A binder for this site on a bacterial DUF5076 domain-containing protein has to handle two kinds of chemistry at once. Nonpolar side chains on the target's helices and loops lie close to charged arginines and aspartates. Covering the nonpolar surface is generally favorable, but shutting water away from a charge is costly unless the binder supplies a polar partner.

The target sequence is: MHACPIPDAVLADDDAVEMLRVWTAEKTMYCSMKVGMYQETRKVSEEAVWGVILADVARQVSDALRQAYPDTETDSLAMVRDHFLNELRAPSLLSTEDAPPQCH

The starting binder, a nanobody of 122 residues, is: QWQLVESGGGLVQAGGSLRLSCTASGFISRLLRVGWYRQTAGNEREWVAAIDLGGGTNYADSVKGRFTISRDNAKNTVYLQMNSLKPEDTAVYYCAAESLFDPPDRGTPDYWGQGTPVTVSS

All structures and binding outcomes here are computed predictions, with no experiment behind them. Residues are numbered sequentially along each chain, not by an antibody scheme. Each step makes one mutation in the baseline, meaning the best design so far, and CDR1, CDR2 and CDR3 are the nanobody's binding loops.

## Step 1: Arg33 to tryptophan

The first mutation puts tryptophan in place of Arg33, a CDR1 residue that hydrogen-bonds to the backbone of target Arg42 while sitting near its positive charge. Introducing tryptophan is predicted to lower binding. The variant has no dependable modelled position on the target, so it is only a guess that the large ring fits poorly.

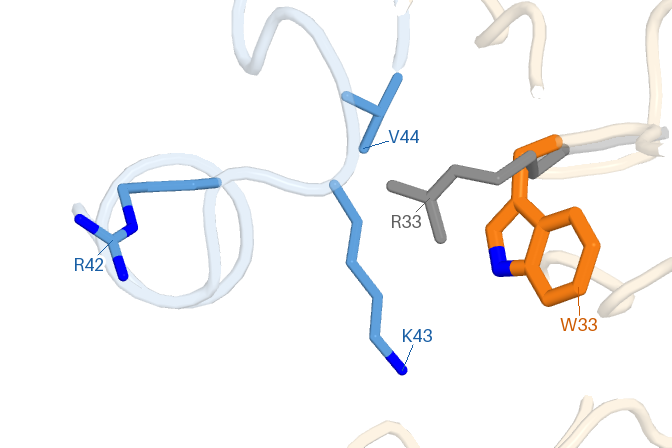
Tryptophan in place of binder Arg33, with the old side chain in gray, the new one in orange, and target Arg42, Lys43 and Val44 in blue. The close-ups each come from a single predicted structure, whose polar contacts are dashed; the description keeps to bonds found in a majority of the models.

## Step 2: Pro104 to leucine

In CDR3, Pro104 rests against target Met37 and makes a backbone hydrogen bond to target Thr41. With leucine in its place, predicted binding is worse than the baseline's. The complex is too uncertain to show why, and proline stays.

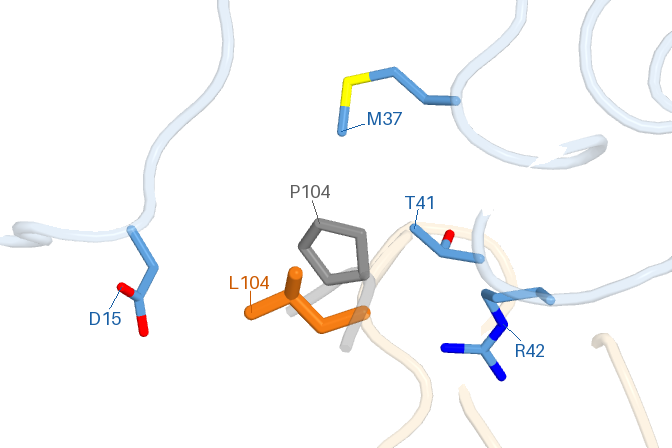
Leucine in place of Pro104, with target Asp15, Met37, Thr41 and Arg42.

## Step 3: Leu53 to phenylalanine

Leu53 in CDR2 lies on a nonpolar patch formed by target Ala48, Val49 and Val52. A variant with phenylalanine in its place is compared with the baseline, and its computed binding is judged worse. No reliable contacts emerge, but a broad, rigid ring may be the wrong shape for this patch.

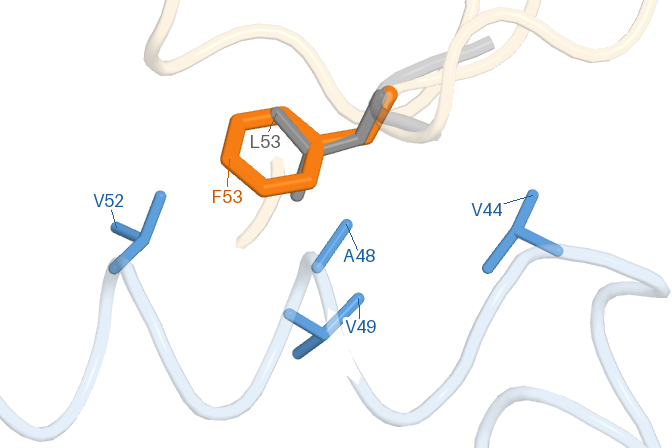
Phenylalanine in place of Leu53, with target Val44, Ala48, Val49 and Val52.

## Step 4: Glu98 to leucine

This step puts leucine in place of Glu98, the CDR3 residue that forms a salt bridge with target Arg42. Built into the baseline, the mutation loosens predicted binding. The new arrangement is unresolved, but leucine cannot pair with a charge, so loss of the bridge is the likely cost.

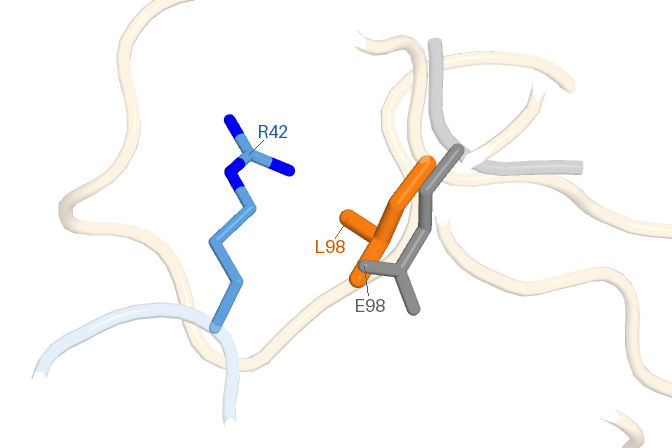
Leucine in place of Glu98, with target Arg42.

## Step 5: Arg33 to glutamate

Glutamate in place of Arg33 reverses the charge beside target Arg42 and removes the side chain that bonds to its backbone. In the prediction, this seems to hurt binding. No trustworthy structure results, though the outcome suggests that an opposite charge is not enough at this position.

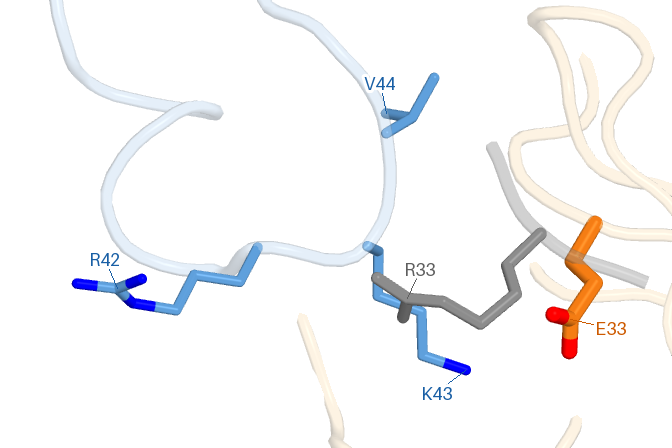
Glutamate in place of Arg33, with target Arg42, Lys43 and Val44.

## Step 6: Arg106 to serine

Arg106 in CDR3 only grazes target Arg42. Introducing serine in its place is expected to leave binding about the same. Serine makes no lasting contact with the target, so the position probably contributes little in this design. A tie does not replace the baseline, and arginine stays.

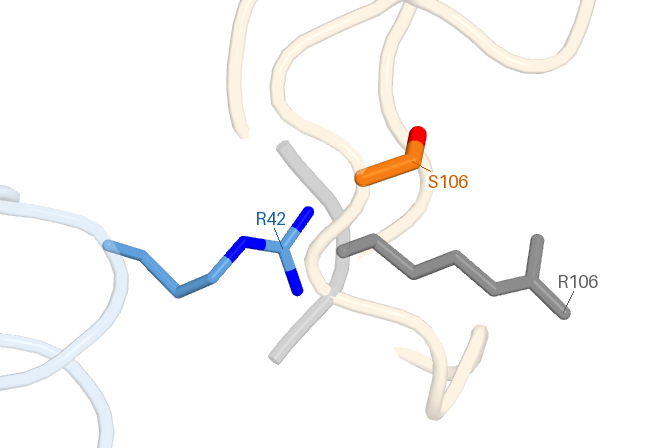
Serine in place of Arg106, with target Arg42.

## Step 7: Leu32 to methionine

Leu32 in CDR1 nestles among target Tyr38, Arg42 and Val44. With methionine in its place, modelled binding is worse than the baseline's. The variant cannot be placed with confidence. Both side chains are nonpolar, so leucine's compact, branched shape may be what counts.

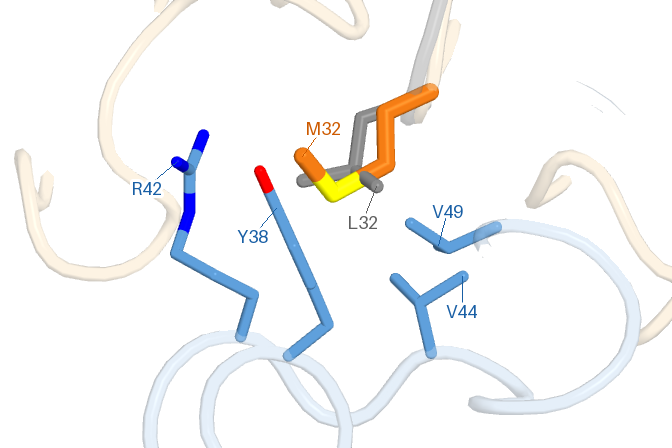
Methionine in place of Leu32, laid onto the earlier design's pose, with target Tyr38, Arg42, Val44 and Val49.

## Step 8: Leu100 to glutamine

Leu100 in CDR3 touches target Tyr38, Val49 and Val52 and also makes a backbone hydrogen bond to that tyrosine. Set against the baseline, the variant with glutamine in its place is predicted to bind worse. Its contacts are uncertain, but a polar amide would plausibly be costly to bury among these side chains.

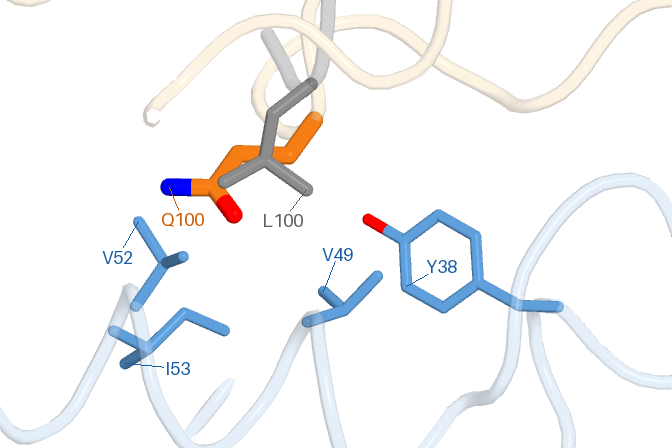
Glutamine in place of Leu100, with target Tyr38, Val49, Val52 and Ile53.

## Step 9: Arg33 to tyrosine

Tyrosine in place of Arg33 offers a neutral hydrogen-bond donor where arginine bonds to the backbone of target Arg42. In the baseline, this mutation weakens computed binding. The model settles on no clear complex. As with tryptophan, an aromatic ring may be awkward here.

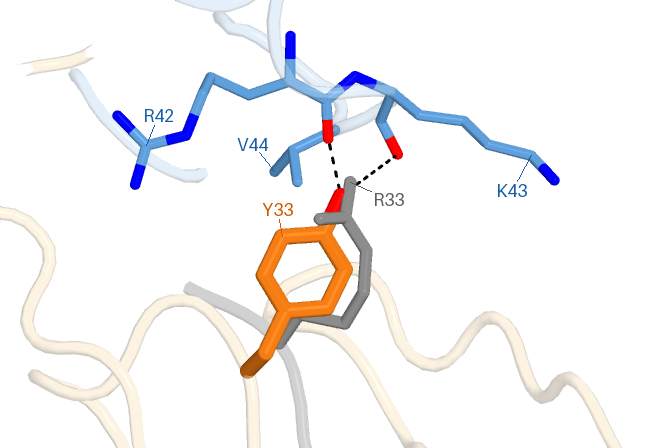
Tyrosine in place of Arg33, with target Arg42, Lys43 and Val44.

## Step 10: Leu100 to isoleucine

Isoleucine in place of Leu100 moves the branch point of the side chain lying against target Tyr38, Val49 and Val52. The change seems not to matter for predicted binding. Isoleucine touches the same residues and keeps the backbone hydrogen bond to Tyr38, which probably explains the tie. The baseline keeps leucine.

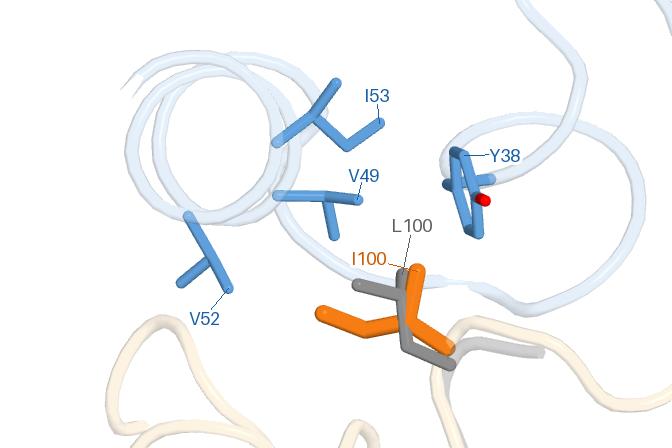
Isoleucine in place of Leu100, with target Tyr38, Val49, Val52 and Ile53.

## Step 11: Arg33 to lysine

Lysine in place of Arg33 keeps the positive charge but changes the group that reaches the backbone of target Arg42. Introducing it is predicted to reduce binding. Without a dependable structure the cause is unclear, although charge alone apparently does not reproduce what arginine offers.

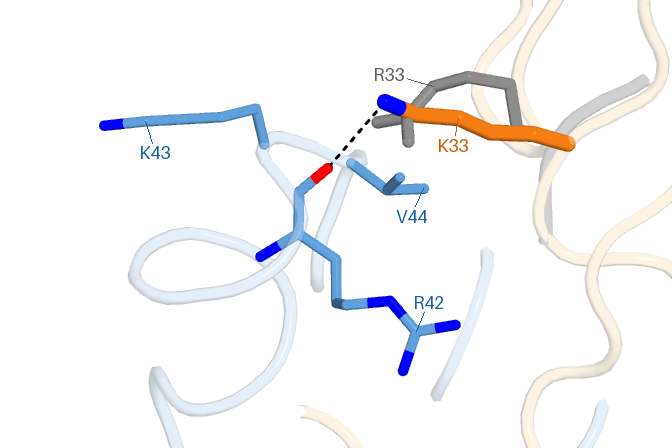
Lysine in place of Arg33, with target Arg42, Lys43 and Val44.

## Step 12: Leu53 to isoleucine

Isoleucine in place of Leu53 reshapes the side chain on target Ala48, Val49 and Val52 without changing its size. Predicted binding is better than the baseline's, and the mutation is carried forward.

Ile53 keeps Ala48 and Val49 and trades Val52 for target Val44, while binder Leu32 loses its own contact with Val44. Given the phenylalanine result, the patch seems to prefer an aliphatic side chain that branches close to the backbone.

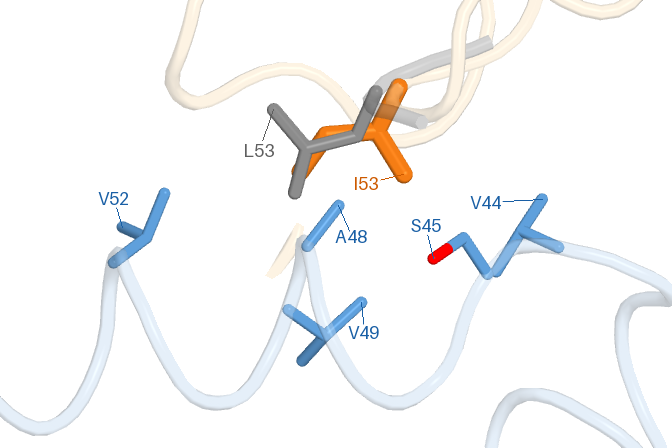
Isoleucine in place of Leu53, with target Val44, Ser45, Ala48, Val49 and Val52.

## Step 13: Phe101 to tyrosine

Phe101 in CDR3 has no consistent contact with the target, and tyrosine in its place adds only a hydroxyl. Compared with the baseline, the variant's computed binding is judged better, so it becomes the new baseline.

Tyr101 lies against target Asp56 and hydrogen-bonds to it, and binder Leu32 regains target Val44. A tyrosine hydroxyl is a good donor to a carboxylate, which likely accounts for the gain.

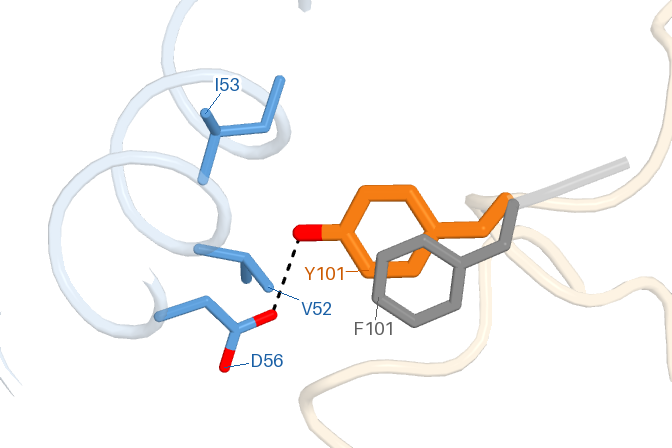
Tyrosine in place of Phe101, with target Val52, Ile53 and Asp56.

## Step 14: Arg33 to isoleucine

Isoleucine in place of Arg33 removes both the hydrogen bond to the backbone of target Arg42 and the like charge beside it. Built into the baseline, the mutation roughly preserves predicted binding and is not adopted.

Ile33 leans on target Arg42 and Val44. Elsewhere, binder Ile53 shifts from target Ala48 to Val52, and binder Arg30 and Pro104 gain packing against target Asp56 and Tyr38, respectively. New packing and reduced repulsion may offset the lost bond.

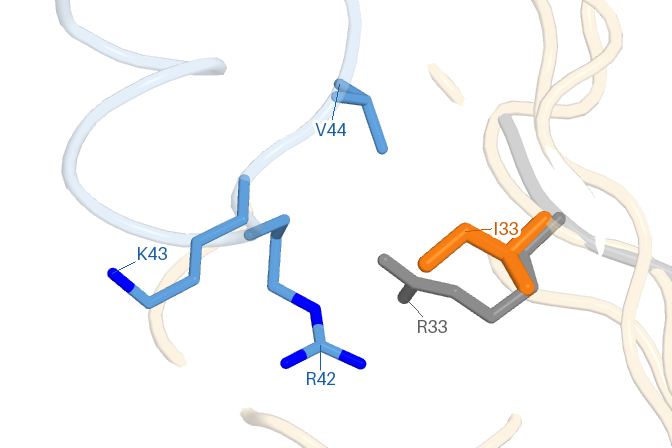
Isoleucine in place of Arg33, with target Arg42, Lys43 and Val44.

## Step 15: Arg30 to methionine

Arg30 in CDR1 touches target Val52 and forms a salt bridge with target Asp56, close to the positive charge of target Arg59. Methionine in its place seems to hurt modelled binding. Met30 retains only the Val52 contact, suggesting that in this baseline the bridge outweighs the nearby repulsion.

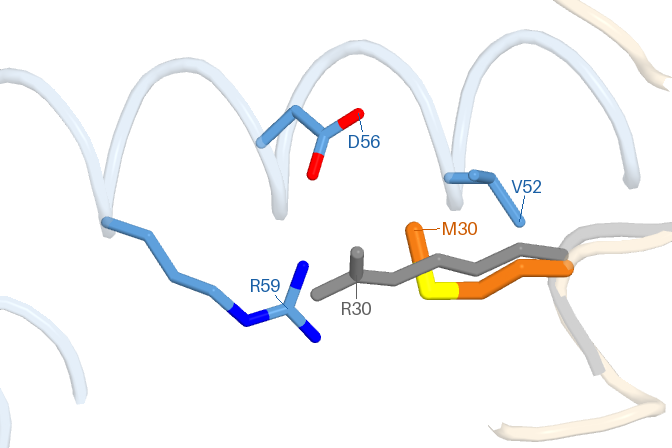
Methionine in place of Arg30, with target Val52, Asp56 and Arg59.

## Step 16: Arg33 to aspartate

Aspartate in place of Arg33 puts a short acid where arginine bonds to the backbone of target Arg42. Introducing it is expected to lower binding. Asp33 does form a salt bridge with Arg42, so an attractive contact is no guarantee of a gain. Binder Glu98 may already satisfy that charge, leaving a second acid little to add in return for the lost hydrogen bond.

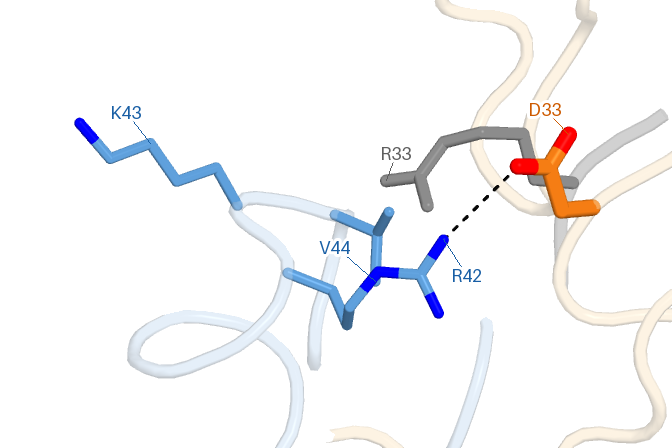
Aspartate in place of Arg33, with target Arg42, Lys43 and Val44.

## Step 17: Leu100 to valine

Valine in place of Leu100 shortens the side chain that meets target Tyr38, Val49 and Val52. Computed binding is better than the baseline's, and valine is kept.

Val100 holds the backbone hydrogen bond to Tyr38 and still touches Tyr38 and Val49, but no longer Val52. These contacts do not explain the gain. One reading that also fits glutamine and isoleucine is that the position needs a nonpolar residue, and a smaller one lets the loop settle more easily.

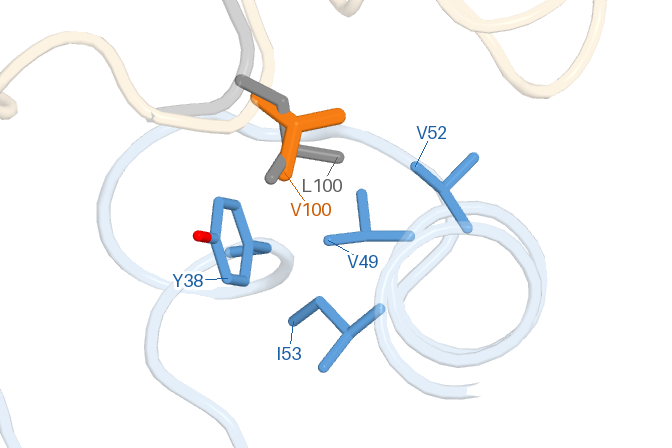
Valine in place of Leu100, with target Tyr38, Val49, Val52 and Ile53.

## Step 18: Pro104 to phenylalanine

In the current baseline, Pro104 only brushes target Thr41 and Arg42. The variant with phenylalanine in its place is judged better in predicted binding and becomes the baseline.

Phe104 covers target Asp15, Val17 and Met37 and makes a backbone hydrogen bond to target Arg42. Its neighbor Pro103 gains contact with target Val17, Met37 and Tyr38, while binder Val100 loses its packing against Tyr38. The ring may fill a surface that leucine cannot, although leucine was tried in an earlier baseline.

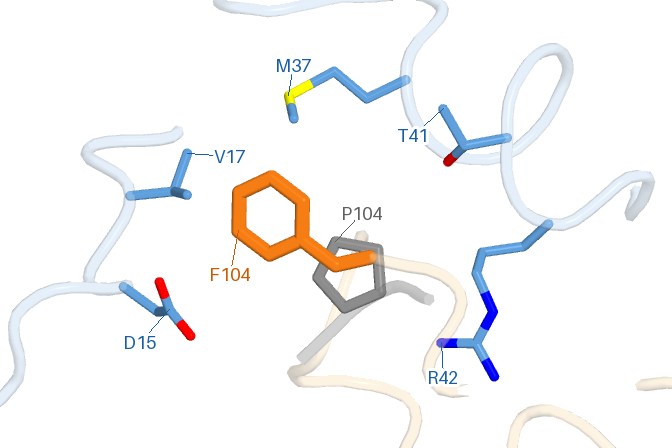
Phenylalanine in place of Pro104, with target Asp15, Val17, Met37, Thr41 and Arg42.

## Step 19: Leu32 to tryptophan

Tryptophan in place of Leu32 brings a much larger side chain to the spot among target Tyr38, Arg42 and Val44. Built into the baseline, it loosens predicted binding greatly, and leucine stays. No credible bound arrangement emerges. Together with methionine, the result suggests a snug space with little tolerance for extra length or bulk.

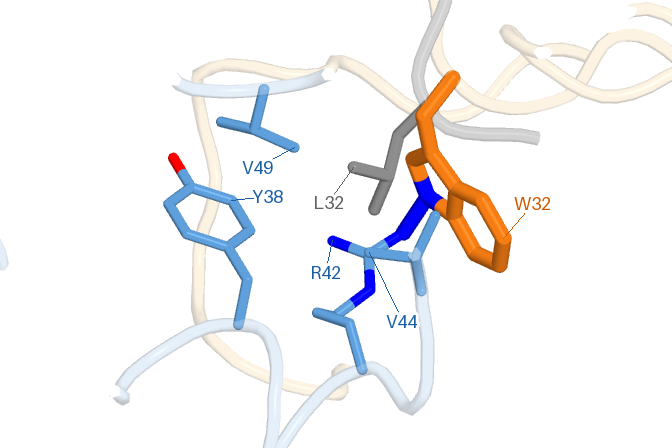
Tryptophan in place of Leu32, with target Tyr38, Arg42, Val44 and Val49.

## What the target wants

The best design carries isoleucine in place of Leu53, valine in place of Leu100, tyrosine in place of Phe101 and phenylalanine in place of Pro104. Its predicted binding is far better than the starting design's, and its interface is modelled with confidence.

Its sequence is: QWQLVESGGGLVQAGGSLRLSCTASGFISRLLRVGWYRQTAGNEREWVAAIDIGGGTNYADSVKGRFTISRDNAKNTVYLQMNSLKPEDTAVYYCAAESVYDPFDRGTPDYWGQGTPVTVSS

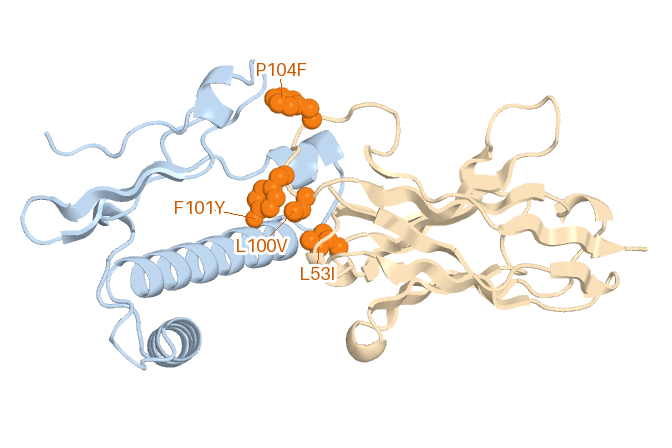
The whole final complex, with the target in pale blue, the binder in pale orange, and the side chains that differ from the start as orange spheres.

On the nonpolar surface formed by target Tyr38, Val44, Ala48, Val49 and Val52, the predictions favor compact, branched side chains: binder Leu32, Ile53 and Val100. A larger ring suits position 104, where phenylalanine joins binder Pro103 over target Val17 and Met37.

They also favor well-placed partners for the target's charges: an acid at binder position 98 for Arg42, and a tyrosine hydroxyl at 101 for Asp56. At binder position 33, arginine bonds to the target backbone, and only isoleucine matches it among the replacements tried. Binder Arg30 is preferred to methionine, though its salt bridge is absent from the final model. Binder Arg106 pairs with target Asp15 in that model, but the value of this pairing is untested.

The predictions argue against longer or bulkier residues at binder position 32, phenylalanine at 53, a polar amide at 100 and loss of the acid at 98. At position 33, they disfavor aromatic rings, lysine and acids, however inviting an acid looks beside the target's arginine.